# Designing a nanobody against ribonuclease VapC

The target is ribonuclease VapC from an Actinomycetes bacterium. The site lies mostly on helices and mixes nonpolar with charged side chains.

Target sequence: MLVLDTSVLVYASGADHPLREPAVRLLHDVVAARISATTTPEVLQEYAHVRARRRDRAGAFAQAERFAELLGPLTIVNTRDVLEGLRIWSQTSSLGAFDSVVAAVAISHGWEAVSSDRGFGSVAGLKWIDLAGY

Starting nanobody: QVQLQESGGGLVQPGGSLTLSCAASGYISSKYTIGWFRQAPGKENEGVAAIRLKNGSTTYADSVKGRFTISRDNAKDTVYLRMNSLKPEDTAIYYCASGIFDLEYPSNYVYWGQGTQVTVSS

A model of the two together, with the target as the first chain:
């Protein structure tokens, strides 16, 4: 099982960028059932925020709803996940607090995290897939 | 892999009607969207209509709302575009495509048909 961070969703639905092709290919592999992937409700929330800055809120909602359909069921982030993510964040300078919670979710389930952020590679016990190499 | 084949294009007088078909060969996941796109000479490719295979939800370009209807035959993997009240401006090559996004992102549609010509003139 893969857990996708916000960068995967942003590149797959965005303008021309070198990371768009691997992001789109990954999502097509999910749709074709070649791989299993999910994300968190909080990643969708962040995605909608980023998208609304480029477009409008109605369009951001529509696209976030589409990702919820494609990647559902989403994985629930509980208090333990947040606190474990913050513990990881407190022990490293290479990853932000939000991404550290995504990392904690991946570790607690034995899943692999997919992201373009190299900071994921510094997290002990995390299996990270660099989006660029997908 | 999925292959898509359009049919049903032709010459029609203004105000006339045509129905285009998009037949899929191979497996197509219900998570895909099937979209119709068109390209007139010298113009950019534009989205026309789309249908989500899972729930039948439809989206239309403003220029065709009320005149075109997209539908799916649940007995076959075939998507239809019924075009009514055709205008000369509707003259284009029409393509069907499958993807995971709405009409705003034609570059994210992966499987494309060969196209069928629609010409609206007297």
């Amino acid at each position: 099982m893969l857990v996708l961070d916000t960068s995967v969703l942003v590149y797959a639905s965005g303008a021309d960028h070198p990371l768009r092709e691997p992001a789109v290919r990954l999502l097509h592999d999910v749709v074709a059932a070649r791989i299993s992937a999910t994300t968190t409700p909080e990643v969708l929330q962040e995605y909608a925020h980023v998208r609304a800055r480029r477009r409008d809120r109605a369009g951001a909602f529509a696209q976030a709803e589409r990702f919820a359909e494609l990647l559902g069921p989403l994985t629930i982030v509980n208090t333990r996940d947040v606190l474990e993510g913050l513990r990881i964040w407190s022990q490293t300078s290479s990853l932000g607090a939000f991404d550290s919670v995504v990392a904690a979710v991946a570790i607690s389930h034995g899943w692999e995290a997919v992201s373009s952020d190299r900071g994921f590679g510094s997290v002990a016990g995390l299996k990270w897939i660099d989006l660029a190499g997908y | 892999q999925v292959q898509l084949q359009e049919s049903g294009g032709g010459l029609v007088q203004p105000g006339g009607s045509l129905t285009l078909s998009c037949a899929a060969s191979g497996y197509i996941s219900s998570k895909y969207t099937i979209g119709w796109f068109r390209q007139a000479p010298g113009k950019e490719n534009e989205g026309v209509a789309a249908i989500r295979l899972k729930n039948g939800s439809t989206t239309y370009a403003d220029s065709v709302k009320g005149r075109f209807t997209i539908s799916r035959d649940n007995a076959k993997d075939t998507v239809y575009l019924r075009m009514n009240s055709l205008k000369p401006e509707d003259t284009a090559i029409y393509y069907c495509a499958s993807g995971i996004f709405d009409l705003e992102y034609p570059s994210n549609y992966v499987y494309w048909g060969q196209g069928t010509q629609v010409t609206v003139s007297s």

Everything said here about binding comes from computed structures and outcomes, with nothing measured. Residues are numbered sequentially along each chain, not by an antibody scheme. Each mutant carries swaps in the binding loops (CDRs) and is compared with the reference, the best design so far.

## 1. R52L and I100Y

Problem: The starting nanobody has no reliable placement on the target, so its contacts are unknown. What follows from R52L in CDR2 and I100Y in CDR3?

Solution: The mutant ranks lower, and the start remains the reference. Placement is still uncertain, so no contact explains the drop.

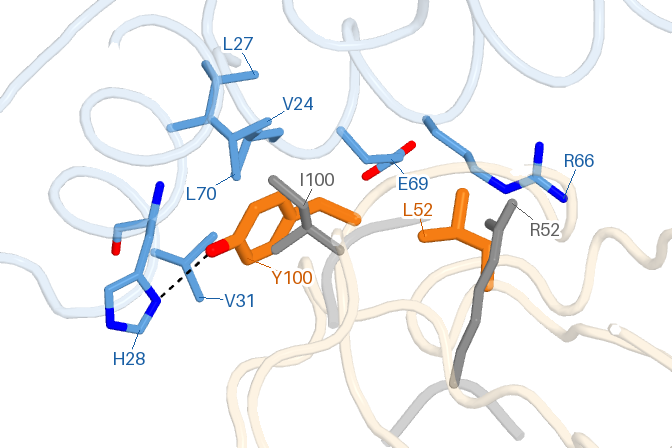
I100Y and R52L near target V24, H28, R66 and E69, with old side chains gray, new ones orange and target residues blue. Here and below, any dashes link polar atoms that lie close in one sampled model; the text counts only contacts that most of the models share.

## 2. K31S and I100V

Problem: With no known contacts to go on, what happens when K31S in CDR1 and I100V in CDR3 shorten both side chains?

Solution: It scores about level with the reference, and neither swap is kept. The nanobody still lacks a settled position.

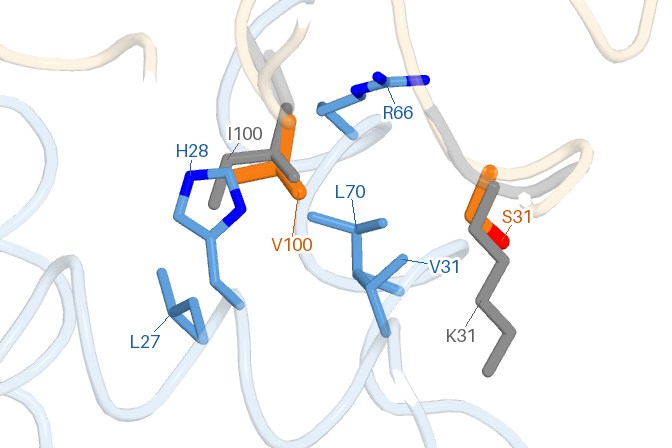
I100V and K31S with target L27, H28, V31, R66 and L70.

## 3. G99L and D102L

Problem: G99L and D102L replace a flexible glycine and an acidic aspartate in CDR3, neither with known partners. How does a more hydrophobic loop fare?

Solution: This mutant is expected to be a weaker binder and is set aside. Without a trustworthy model of the complex, the cause stays open.

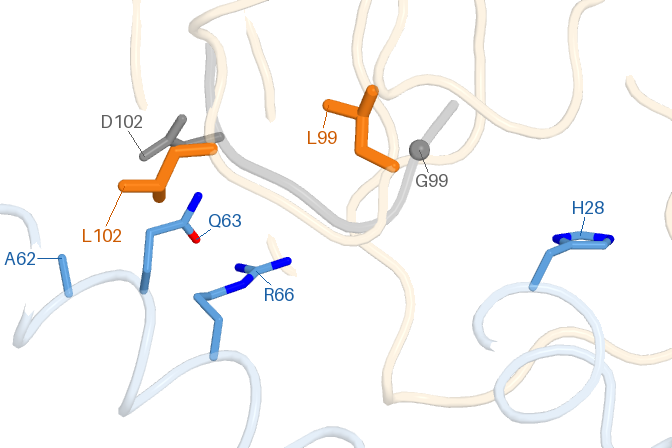
D102L and G99L with target H28, A62, Q63 and R66.

## 4. Y32Q and S107F

Problem: Y32Q removes an aromatic ring from CDR1, while S107F adds one to CDR3. Neither old residue has established contacts. What does the trade do?

Solution: The mutant ranks higher and becomes the reference. Contacts can now be read: Q32 rests against target V31, and F107 against target S13 and R20. The new ring may anchor CDR3, though either swap could be responsible.

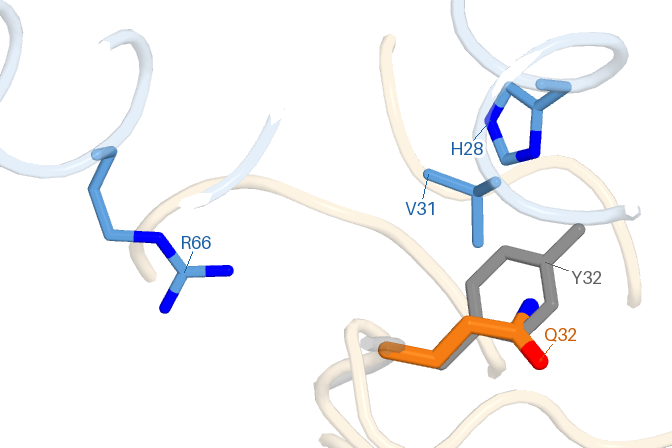
Y32Q with target H28, V31 and R66.

## 5. N55R and V110L

Problem: Binder N55 in CDR2 has no consistent partner, and V110 in CDR3 lies against target H28. What comes of N55R and V110L?

Solution: The pair scores above the reference and is carried forward. Binder R55 only grazes target E69, while L110 reaches target V24 as well as H28. The longer leucine plausibly covers more nonpolar surface, but its effect is not isolated.

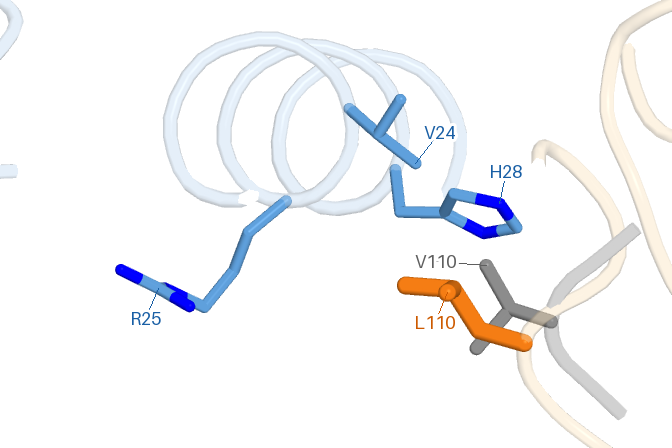
V110L with target V24, R25 and H28.

## 6. T33I and N108G

Problem: T33 in CDR1 hydrogen-bonds to target R66. N108 in CDR3 hydrogen-bonds to the backbone of target A12 and, through its own backbone, to target H28. Where do T33I and N108G leave the design?

Solution: It ranks far higher and is the new reference. I33 lies against R66, and G108 keeps the H28 bond without the A12 bond. Binder I100 shifts from target V31 to V24, binder Y111 meets target H28, and binder F101 leaves target L70. Isoleucine may suit arginine's hydrocarbon stem, and glycine may let CDR3 settle differently, but their shares cannot be separated.

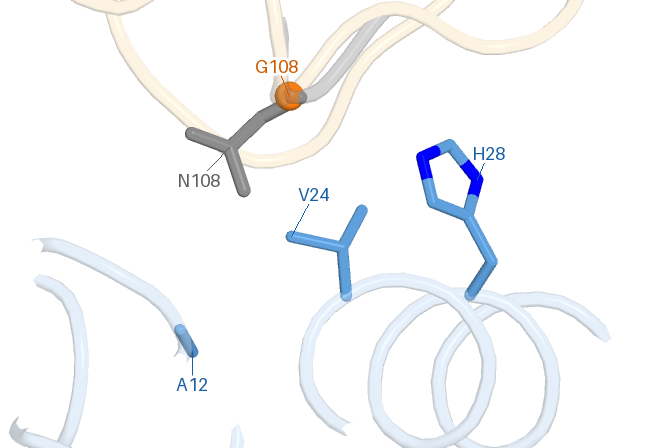
N108G with target A12, V24 and H28.

## 7. S98L and F101L

Problem: In CDR3, S98 brushes target H28, while F101 nestles among target A12, S13, Q63 and F67. What is the effect of S98L with F101L?

Solution: The mutant scores far below the reference. L98 finds no lasting partner, and L101 retains only F67 from that group. Binder I100, Y105 and Y111 lose their packing with target V24, Q63 and H28, respectively. Leucine probably cannot fill the space the ring occupies.

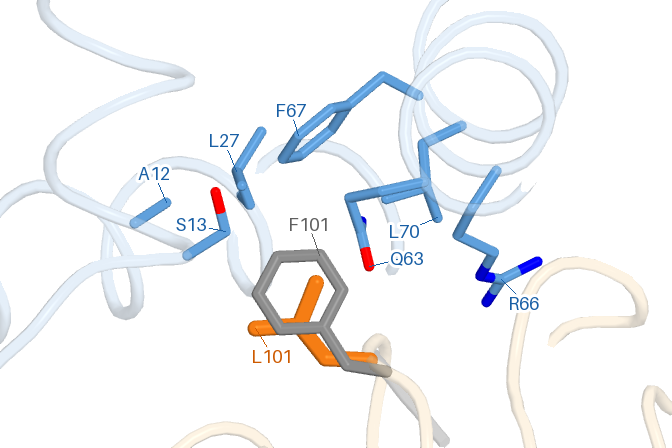
F101L with target A12, S13, Q63 and F67.

## 8. Y27W and F107E

Problem: Y27 in CDR1 touches target A32, and F107 in CDR3 covers target S13 and R20. How do Y27W and F107E, which puts an acid beside that arginine, compare?

Solution: This is expected to be a far weaker binder, so the reference stands. E107 forms a salt bridge with R20 but gives up S13, and W27 holds no steady contact. The charge pair apparently cannot repay the packing lost across both positions.

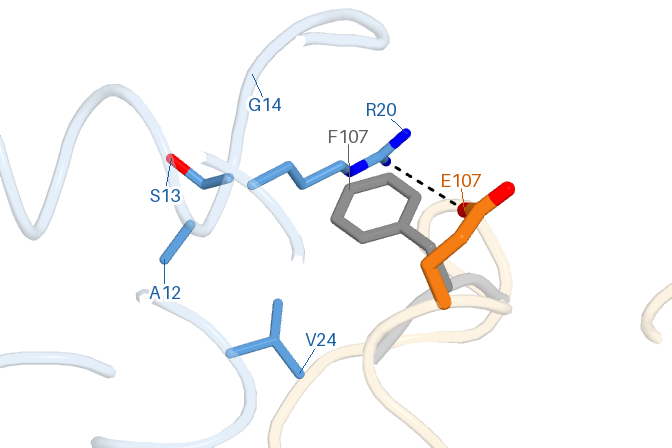
F107E with target S13, R20 and V24.

## 9. S29D and Y105P

Problem: S29 in CDR1 touches target V31 and hydrogen-bonds to its backbone. Y105 in CDR3 lies against target R51 and Q63, hydrogen-bonding to R51. What do S29D and Y105P bring?

Solution: The design ranks far lower and is dropped. D29 still touches V31 but loses the bond, perhaps because aspartate lacks serine's hydroxyl donor. P105 has no regular partner and may also distort the loop.

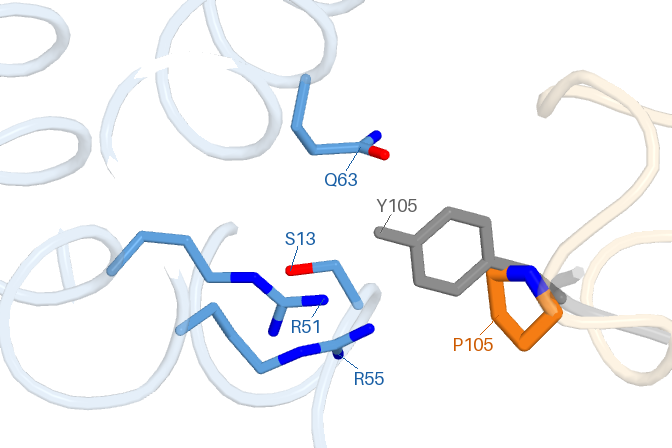
Y105P with target S13, R51, R55 and Q63.

## 10. R55K and F101L

Problem: Binder R55 in CDR2 skims target E69, and F101 in CDR3 sits among target A12, S13, Q63 and F67. What if R55K accompanies F101L?

Solution: The result scores far below the reference. K55 gains a salt bridge with target E65, but L101 again keeps only F67 from that group. Both mutants carrying F101L fall sharply, which points to the missing ring as the likely cause.

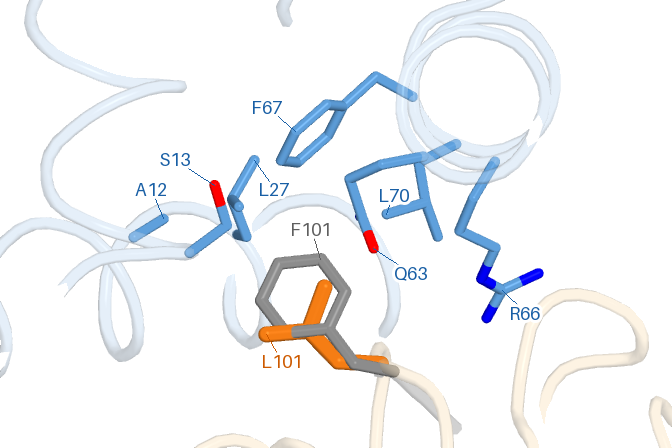
F101L amid target A12, S13, Q63, R66 and F67.

## 11. Y27F and K31E

Problem: In CDR1, Y27 contacts target A32. K31 leans on target V31, hydrogen-bonds to the backbone of target L70, and bonds through its own backbone to target R66. How do Y27F and K31E fare?

Solution: The mutant ranks lower and is not kept. F27 loses A32, while E31 retains V31 and R66 but not the L70 bond. Glutamate cannot donate a hydrogen bond as lysine does, which may account for part of the decline.

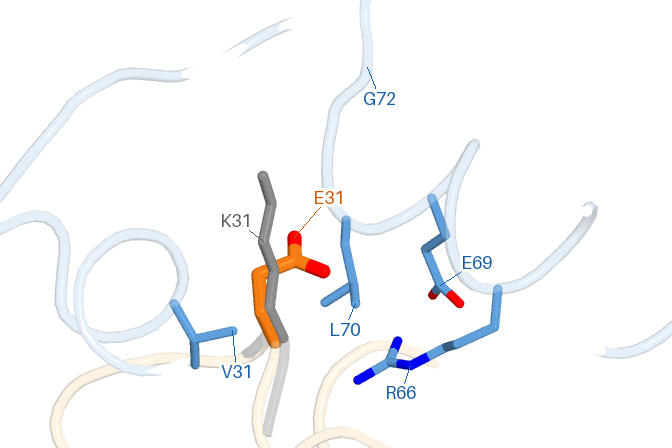
K31E with target V31, R66, E69 and L70.

## 12. Y105E and L110H

Problem: In CDR3, Y105 engages target R51 and Q63, and L110 spans target V24 and H28. What happens with the more polar Y105E and L110H?

Solution: A far weaker binder is expected, leaving the reference unchanged. E105 forms salt bridges with target R51 and R55, and H110 hydrogen-bonds to H28. However, the tyrosine's packing and the leucine's V24 contact are gone, suggesting that covering these surfaces matters more than the added polar bonds.

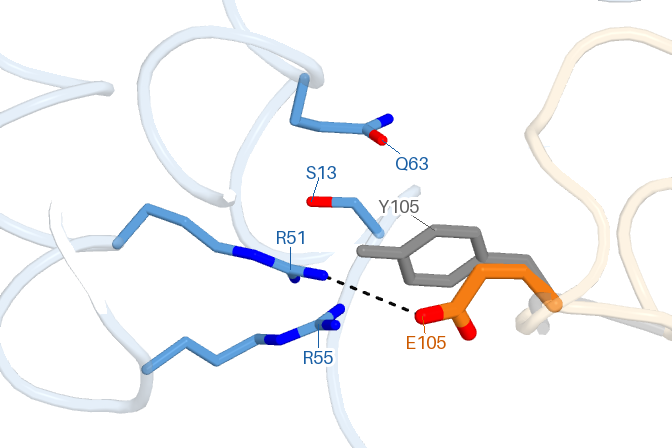
Y105E with target S13, R51, R55 and Q63.

## 13. K31S and F107S

Problem: K31 in CDR1 contacts target V31, R66 and L70, while F107 in CDR3 meets target S13 and R20. What do K31S and the reversion F107S do?

Solution: Together they rank far lower and are discarded. S31 makes only glancing contact with L70, and S107 keeps R20 without S13. Serine seems too small at one or both positions. K31S makes no evident difference in mutant 2, but that design has no settled interface to lose.

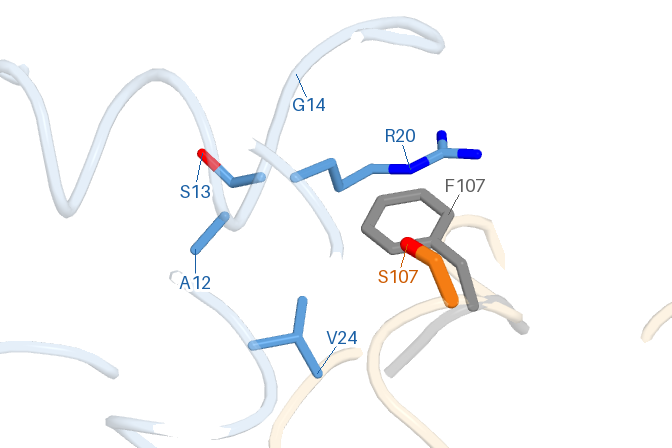
F107S with target S13, R20 and V24.

## 14. S29D and I33L

Problem: In CDR1, S29 hydrogen-bonds to the backbone of target V31, and I33 rests on target R66. Where do S29D and I33L place the mutant?

Solution: It scores far below the reference. D29 again loses the bond, L33 scarcely reaches R66, and binder K31 slips off target V31. The missing hydroxyl, leucine's different branching or both may loosen CDR1.

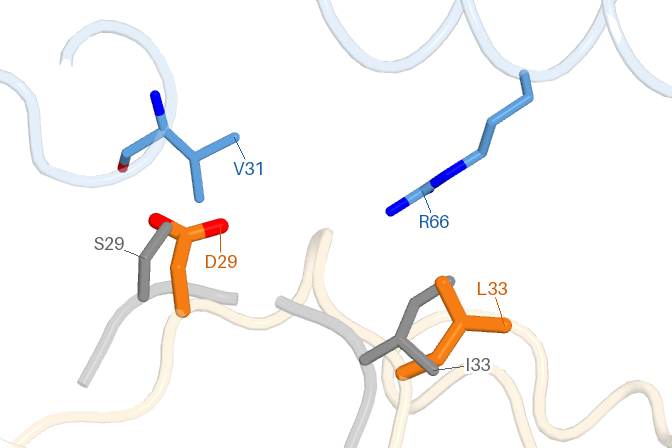
S29D and I33L with target V31 and R66.

## 15. Q32M and R52N

Problem: Q32 in CDR1 touches target V31. R52 in CDR2 forms a salt bridge with target E69 and lies close to target R66. What results from Q32M and R52N?

Solution: The mutant is expected to be a stronger binder and becomes the reference. M32 stays against V31, N52 hydrogen-bonds to E69, and binder R55 gains salt bridges with target E65 and E69. Removing the positive charge near R66 probably eases repulsion, and methionine may suit the nonpolar valine; neither swap is tested alone.

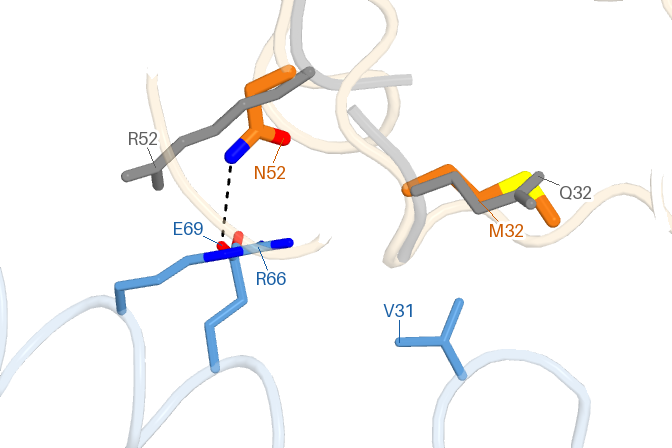
R52N and Q32M with target V31, R66 and E69.

## What this target wants

Mutant 15 is the overall best and ranks far higher than the start, with a confidently predicted interface. It carries Y32M, T33I, R52N, N55R, S107F, N108G and V110L.

Final sequence: QVQLQESGGGLVQPGGSLTLSCAASGYISSKMIIGWFRQAPGKENEGVAAINLKRGSTTYADSVKGRFTISRDNAKDTVYLRMNSLKPEDTAIYYCASGIFDLEYPFGYLYWGQGTQVTVSS

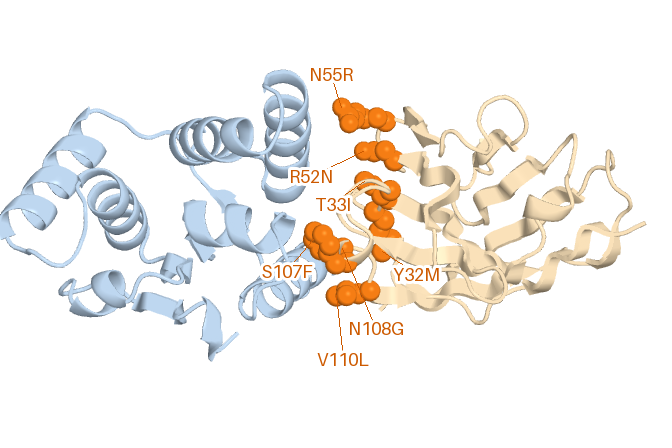
The whole final complex, with the target pale blue, the binder pale orange and side chains that differ from the start as orange spheres.

In CDR3, the predictions favor aromatic rings: F101 among target A12, S13, Q63, R66 and F67, Y105 against target S13, R51 and Q63, and F107 over target S13, R20 and V24. Binder I100, L110 and Y111 cover the patch around target V24 and H28, where binder G108 supplies a backbone hydrogen bond.

In CDR1, they favor Y27 against target A32, hydrogen-bond donors at 29 and 31 for the target backbone, and nonpolar side chains at 32 and 33 for target V31 and R66. Charge pairs complement this packing: binder R55 with target E65 and E69, and binder E104 with target R55. A neutral polar residue appears to suit binder position 52.

The predictions disfavor shrinking the CDR3 rings, trading them for salt bridges, or placing acids at binder 29 and 31. Because the swaps come in pairs, each single-position preference remains an inference.